The target was an AlpA family transcriptional regulator from Actinomycetes, possibly just one domain of the protein. Its site combined arginine-rich helices with a loop that runs out into the tail of the chain.

The target sequence was: MSEFGEFVGGAEIGRLFGISRQRVYQLTSRADFPEPVAQLAMGNVWRTEDVRGWARNHGRAMPGDDPV

The binder was an antibody Fv, which started as: VH: EVQLVQSGGDLVQPGGSLRLSCAVSGFTVSSYVMTWVRQAPGRGLEWVSLINYDGNTYYADSVKGRFTISRDNSKNTLYLQMNSLRVEDTAVYYCARLALYYGGGGGLAYWGQGTLVTVSS VL: DIQMTQSPSALSASVGDRVTITCQASQDIDTELNWYQQKPGKAPKLLIYDASKLHTGVPSRFSGGGSGTDFTFTISSLQPEDIATYYCHQTWDYPYTFGQGTKVELK

A model of the two together, with the target as the first chain:
């Protein structure tokens, strides 16, 4: 939880889930993945809590969750 | 200790109704994805329904409009309300909880003991 | 709906044999695939999640692999307690369908 604030980009999602940039692109392209709150030249921006909700729906723990 | 204890199975006539219960302990029922899976005698596993962390629900086409998944946090219990039952709904019904894992998406790691529903004239 | 096709539907093998089961998805599901073991009268047990990752407490003779549409499940050296039916299960899109199952028996 330490370095992640209210918003995350693709790089932050990769660190949260422990996956490569290519895998982040695949996951964030799913129909049920949250809509970004902004689209910047450097990439999409999502609300961290939207990503957390999606992660829990898919069995993916994030810092601050109670896994297993 | 995580436990899922099921009840409510019965013999019912076609067109009847039944409510299955899955009382959970060791976790809060609303904090995890909960799933119903059924298995007709001598047959394979069939996904029936789930309720997501956010409360959204999804159903197999074979049960849409007839079955309703729900949860009651005050009783820490998952339910499956089954209406307009058909002979082909005869099965052992399992409740299951999705695991959360760091580094990857989890599967259904915790299961109830199963309860038999028989739909017969 | 995503169809999951397992092969074979049944097999016979001896203790110590390498057993391989395949699962094919009707569309790309990335690695959103799980494997379960089920013995008669019992609830399924999760063995493999996310295509290749071993669930806690599962013996290392069990493994999974693949991505996209083609997946494999392997028992490196079959033990008597591994006699069961095995199911693959996709969680890419609703309905979250299972394969039809593979019954593993002793020869």
């Amino acid at each position: 939880m330490s370095e992640f604030g209210e918003f995350v980009g693709g790089a932050e999602i990769g660190r949260l889930f422990g996956i490569s940039r290519q895998r982040v692109y695949q996951l964030t392209s799913r129909a049920d993945f949250p809509e970004p709150v902004a689209q910047l030249a450097m990439g999409n921006v999502w609300r961290t809590e939207d990503v957390r909700g999606w992660a829990r729906n898919h069995g993916r723990a994030m810092p601050g969750d109670d896994p297993v | 200790e995580v436990q899922l204890v099921q009840s409510g199975g019965d013999l019912v006539q076609p067109g009847g109704s039944l409510r299955l219960s899955c009382a959970v302990s060791g976790f809060t029922v609303s904090s995890y994805v909960m799933t119903w899976v059924r298995q007709a005698p001598g047959r394979g596993l069939e996904w029936v329904s789930l309720i997501n962390y956010d409360g959204n629900t999804y159903y197999a086409d074979s049960v849409k409009g007839r079955f309703t998944i729900s949860r009651d946090n005050s009783k820490n219990t998952l339910y499956l309300q089954m209406n307009s039952l058909r002979v082909e709904d005869t099965a052992v019904y399992y409740c299951a909880r999705l695991a959360l894992y760091y580094g990857g998406g989890g599967g259904l790691a915790y299961w109830g003991q199963g309860t038999l529903v028989t739909v017969s004239s | 709906d995503i169809q999951m096709t397992q092969s074979p539907s049944a097999l016979s093998a001896s203790v110590g044999d390498r057993v391989t089961i395949t699962c094919q998805a009707s569309q790309d599901i990335d690695t959103e695939l799980n494997w379960y073991q089920q013995k008669p009268g019992k609830a399924p047990k999760l063995l493999i999640y996310d295509a290749s990752k071993l669930h806690t407490g599962v013996p290392s003779r069990f493994s999974g692999g693949g991505s996209g549409t083609d997946f494999t499940f392997t028992i490196s050296s079959l033990q008597p307690e591994d006699i069961a039916t095995y199911y693959c299960h996709q969680t890419w899109d609703y309905p979250y369908t299972f394969g039809q199952g593979t019954k593993v028996e002793l020869k």

Numbering runs sequentially along each chain; binder residues are called heavy or light, and all others belong to the target. All structures and outcomes here were computed, so experiments might tell a different story.

At the outset, heavy CDR3 lay along the target from H58 to V68, heavy CDR2 met R56 and N57, and the light chain faced R23, R30 and R60. Each step mutated the template, the best design so far.

The first step changed L to R at heavy position 100 and Y to R at light 96. The leucine had rested against R56, G59 and A61, with a backbone hydrogen bond to V68; the tyrosine only grazed H58. Predicted binding was about the same, and the template stayed. Heavy R100 kept those packing partners but lost the bond and sat near the like-charged R56, while light R96 merely brushed N57. Arginine's long stem may have stood in for leucine.

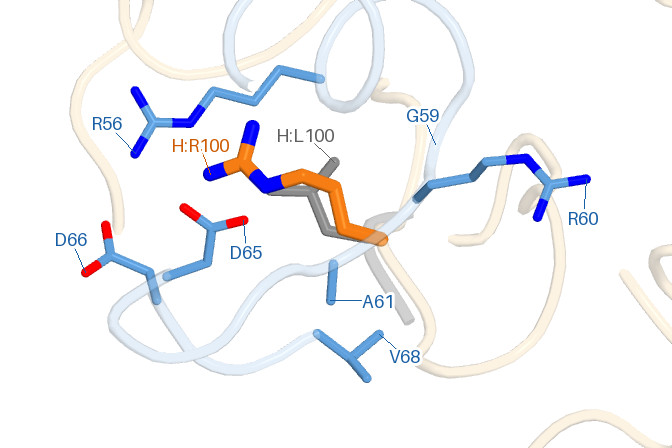
L to R at heavy 100 is shown near R56, G59 and A61, with the old side chain gray, the new one orange and target residues blue. Here and below, any dashes link polar atoms that lie close in one sampled model; the text goes by what most predictions agree on, which may be fewer bonds.

Next came Y to T at heavy 101, G to P at heavy 105 and G to K at heavy 106. The tyrosine had touched V68 and bonded through its backbone to G59 and A61; heavy G105 skimmed H58 to R60, and heavy G106 had a backbone bond to G59. This design was predicted to bind much more weakly. Threonine kept the backbone bonds but missed V68, proline met R60, and lysine found no lasting partner. Replacing flexible glycines may have distorted the loop.

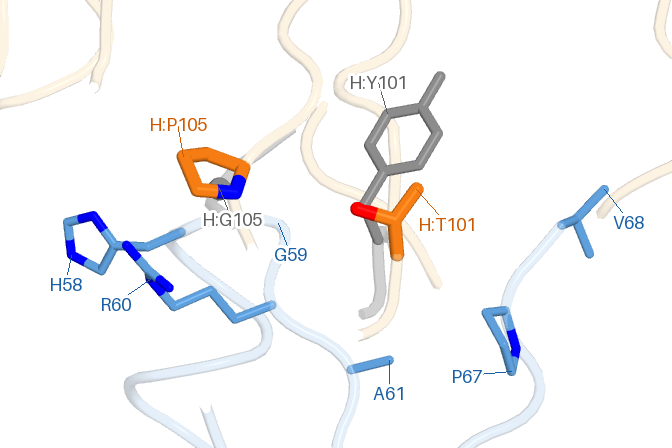
Y to T at heavy 101 and G to P at heavy 105 are shown with G59, R60, A61 and V68.

Step three put leucine in place of both heavy Y102, which lay against A61, M62 and P67, and the glancing heavy G105. Much weaker binding was predicted. The complex could not be modelled reliably, so contacts offered no explanation.

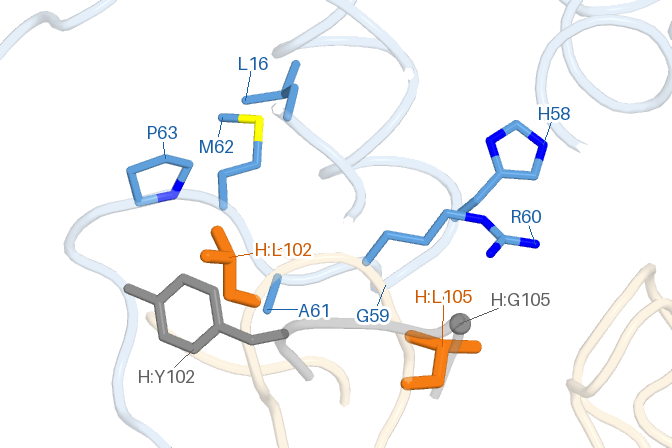
Y to L at heavy 102 and G to L at heavy 105 are shown beside target residues H58 to P63.

Step four combined Y to H at heavy 32, L to E at heavy 98 and D to L at light 30. The tyrosine had brushed D66 and V68, the leucine covered H58 and G59, and the aspartate formed a salt bridge with R23. The result was predicted to bind far more weakly. Histidine made no stable contact, glutamate bonded to the G59 backbone, and light L30 touched Q26. Although light D50 picked up R23, heavy R97 and G106 lost their bonds to the target backbone, suggesting a disturbed loop.

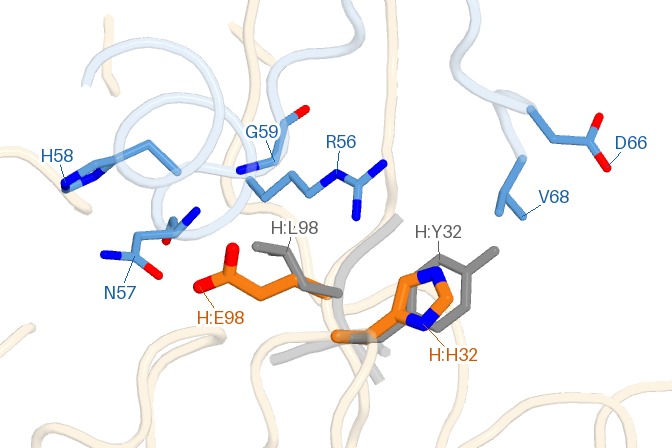
L to E at heavy 98 and Y to H at heavy 32 are shown with H58, G59, D66 and V68.

In step five, heavy Y53, L98 and Y101 all became F. Their side chains had respectively hydrogen-bonded to R56, covered H58 and G59, and touched V68. Binding was predicted to weaken. Heavy F53 still leaned on R56 but lacked that bond, heavy F98 hardly reached G59, and heavy F101 lost V68. Any of these losses could have contributed.

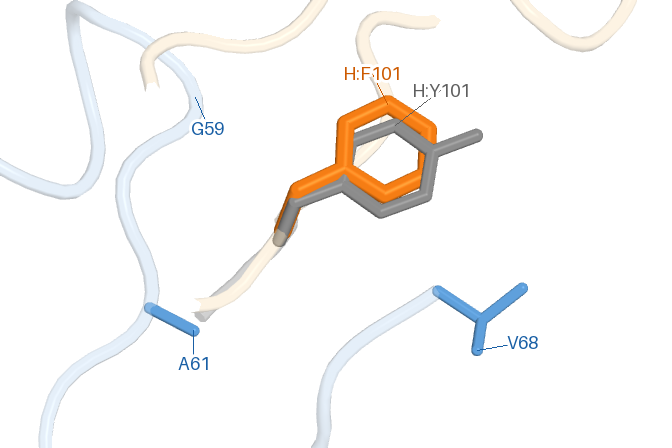
Y to F at heavy 101 is shown with G59, A61 and V68.

Step six changed Y to R at heavy 102, W to F at light 92 and Y to W at light 96. The old residues had respectively contacted A61, M62 and P67, held R30, and grazed H58. This variant was predicted to bind more tightly and became the template. Heavy R102 bonded to the R15 backbone and touched A61 and P63; light F92 stayed against R30 without its predecessor's backbone bond, and light W96 had no consistent contact. Heavy L100 also reached R60 and D65, so the loop may have seated better.

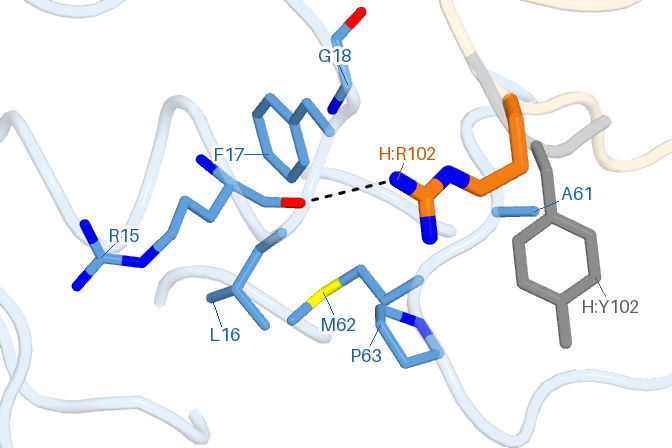
Y to R at heavy 102 is shown with R15, A61, M62 and P63.

Step seven changed S to D at heavy 31, whose backbone bonded to R56, and R back to Y at heavy 102, which had met R15, A61 and P63. Tighter binding was predicted, and both mutations were carried forward. Aspartate kept the backbone bond, while tyrosine spread across A61, M62, P63 and P67 and bonded to the M62 backbone. A ring plausibly suits this proline-rich patch, and an acid may suit nearby R56.

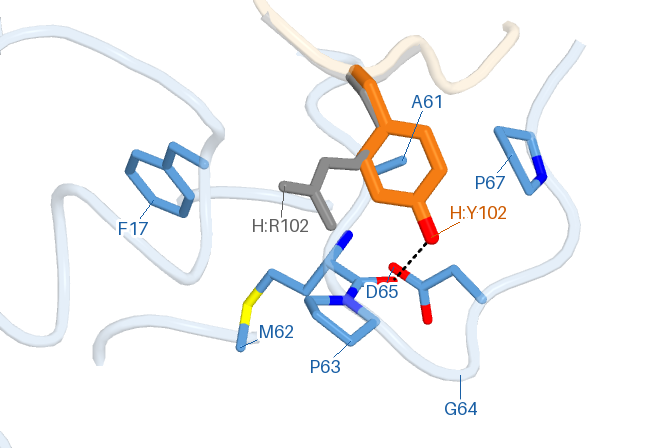
R to Y at heavy 102 is shown with A61, M62, P63 and P67.

Step eight made three heavy mutations: N to V at 52, A to L at 99 and L to Q at 100. Asparagine had rested on N57, alanine skimmed G59 and V68, and leucine nestled among R56, G59 to A61 and D65. The design was predicted to bind much more weakly. No trustworthy arrangement emerged, leaving the cause open.

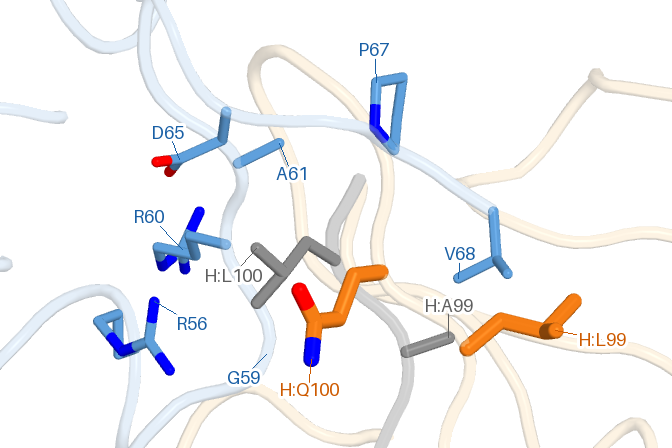
L to Q at heavy 100 and A to L at heavy 99 are shown with R56, G59, A61 and V68.

Then came L to K at heavy 100 and Y to N at heavy 102, replacing side chains that together covered much of the target from R56 to P67. Predicted binding fell sharply. The placement was too uncertain to read, though losing so much nonpolar surface may have mattered.

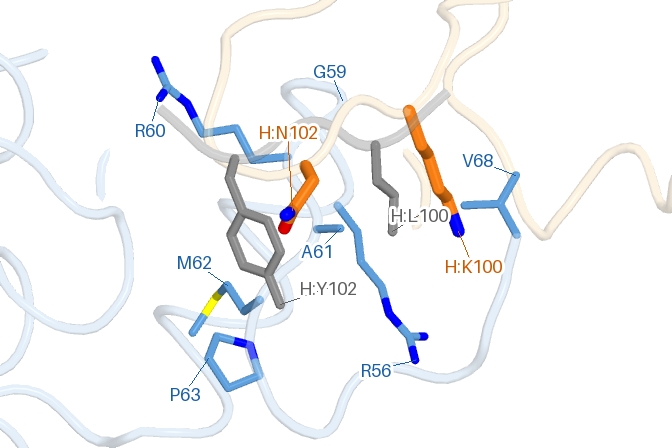
L to K at heavy 100 and Y to N at heavy 102 are shown with R56, A61, M62 and P63.

Step ten changed Y to L at heavy 101, Y to F at heavy 110 and D to Q at light 30. Both tyrosines had touched V68, and the aspartate now bridged R23 and R30. It was predicted to bind more weakly. Heavy F110 retained V68, but heavy L101 did not, and glutamine offered R23 a hydrogen bond in place of the salt bridges. The missing charge and packing were likely costs.

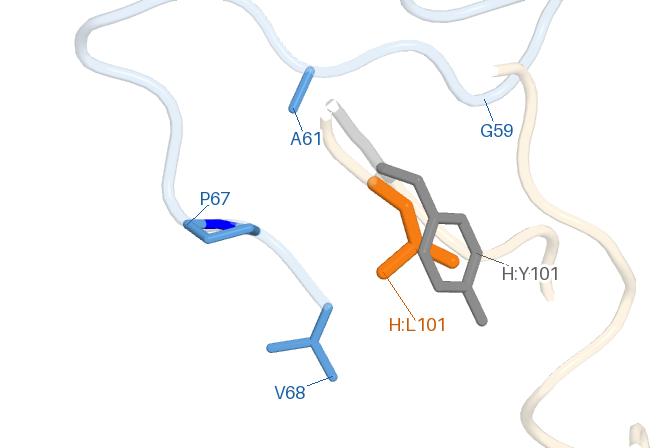
Y to L at heavy 101 is shown with G59, A61, P67 and V68.

Step eleven paired Y to T at heavy 53, which lay against G53 and R56, with L to F at heavy 100, in its niche beside R56 and A61. Far weaker binding was predicted. Threonine bonded to N57 but gave up the ring's packing. Phenylalanine added P67 yet lost the backbone bond to V68, and heavy Y101 left V68 too, perhaps because the rigid ring shifted the tail.

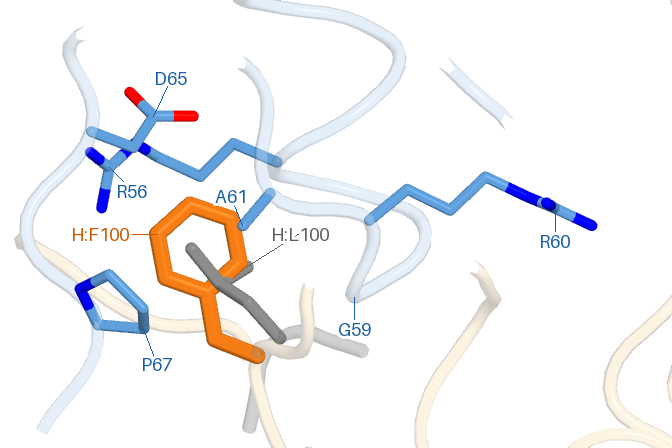
L to F at heavy 100 is shown with R56, A61, D65 and P67.

Step twelve changed D to L at heavy 54, which had hydrogen-bonded to N57, and L to S at heavy 100, in that same niche. This pair was predicted to bind much more weakly. Heavy L54 only brushed G53 and N57, and serine reached just G59 and A61, probably too short to fill the space.

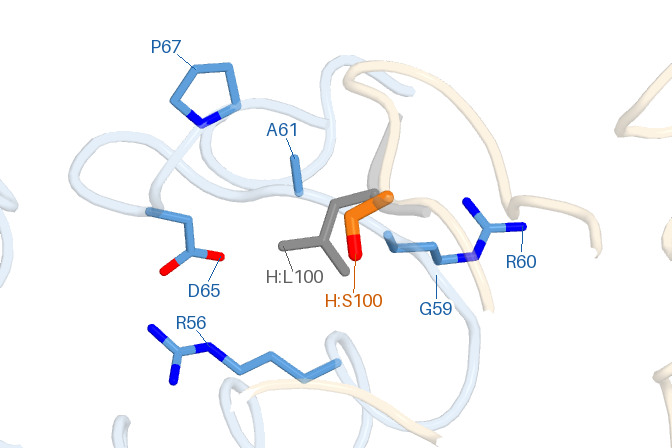
L to S at heavy 100 is shown with R56, G59, A61 and D65.

Step thirteen introduced G to M at heavy 106 and E to R at light 32. Glycine had made backbone bonds to H58 and G59; glutamate had paired with R30 and bonded to H58. Binding was predicted to be far weaker. There was no dependable structure, but loop crowding and repulsion from R30 were both plausible.

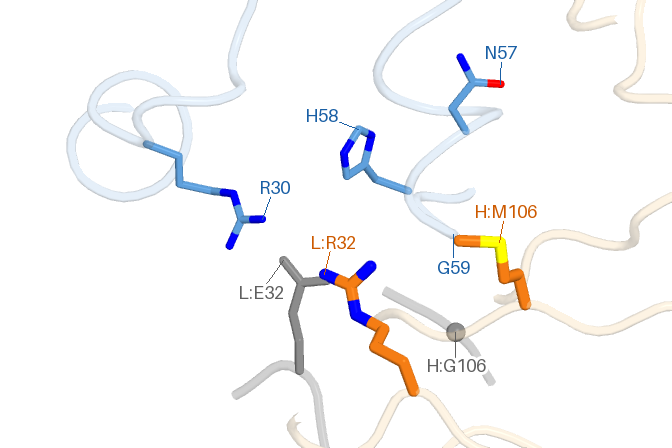
G to M at heavy 106 and E to R at light 32 are shown with R30, H58 and G59.

Step fourteen changed N to D at heavy 52, against N57, and E to D at light 32, the partner of R30 and H58. The design was predicted to bind more tightly and took over as the template. Heavy D52 still met N57, and light D32 kept the salt bridge but not the H58 bond. These contacts did not explain the gain, though extra negative charge may suit this basic surface.

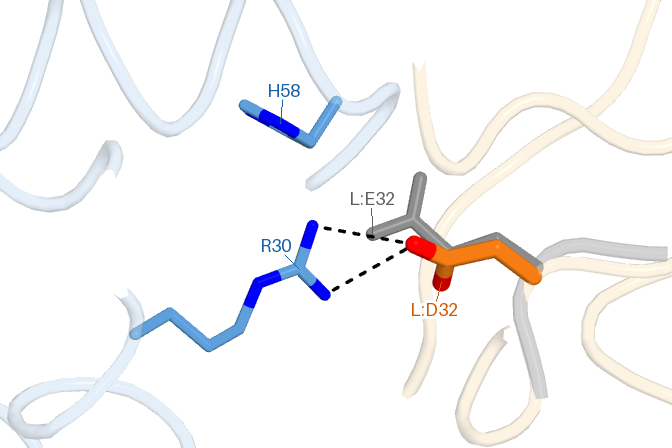
E to D at light 32 is shown with R30 and H58.

Step fifteen changed Y to L at heavy 101, D to L at light 30 and F to W at light 92. The old side chains had respectively touched V68, bridged R23 and R30, and lain against R30. Much weaker binding was predicted. Tryptophan restored a backbone bond to R30, but the salt bridges and V68 contact vanished, and heavy Y102 and G103 lost bonds to M62 and F17. Those losses probably outweighed the gain.

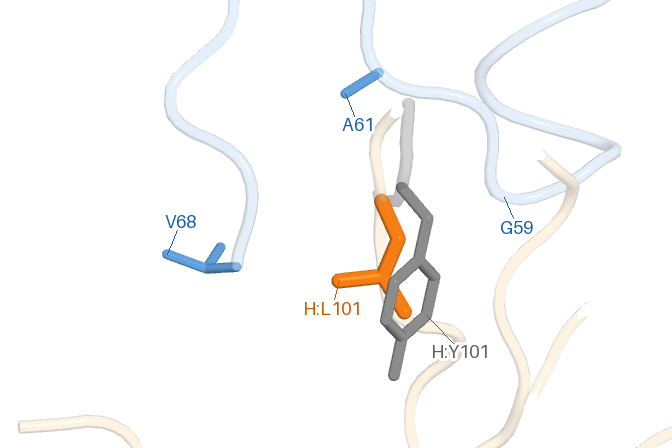
Y to L at heavy 101 is shown with G59, A61 and V68.

The best design was therefore that of step fourteen, predicted to bind far more tightly than the start, with a confidently modelled interface. It carried heavy D31 and D52 and light D32, F92 and W96.

Its sequence was: VH: EVQLVQSGGDLVQPGGSLRLSCAVSGFTVSDYVMTWVRQAPGRGLEWVSLIDYDGNTYYADSVKGRFTISRDNSKNTLYLQMNSLRVEDTAVYYCARLALYYGGGGGLAYWGQGTLVTVSS VL: DIQMTQSPSALSASVGDRVTITCQASQDIDTDLNWYQQKPGKAPKLLIYDASKLHTGVPSRFSGGGSGTDFTFTISSLQPEDIATYYCHQTFDYPWTFGQGTKVELK

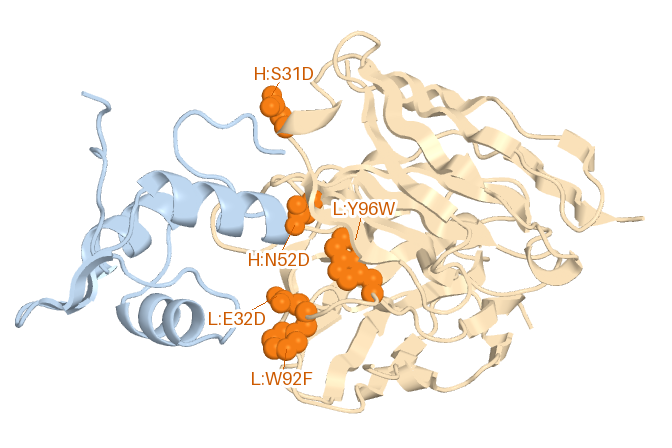
The whole final complex is shown with the target pale blue, the binder pale orange and side chains that differ from the start as orange spheres.

So what did this target want? Mutations came in groups, which makes individual credit tentative, but the predictions favored heavy CDR3 bonded backbone to backbone along H58 to A61. That went with leucines at heavy 98 and 100, tyrosine at heavy 101 for V68, tyrosine at heavy 102 for the proline-rich patch, and glycines at heavy 105 and 106. Around R56 and N57, they favored heavy Y53 with aspartates at heavy 31, 52 and 54; facing R23 and R30, aspartates at light 30 and 32, with phenylalanine at light 92. They argued against replacing those glycines, trading away the tyrosines, or removing or reversing the negative charges beside the target's arginines.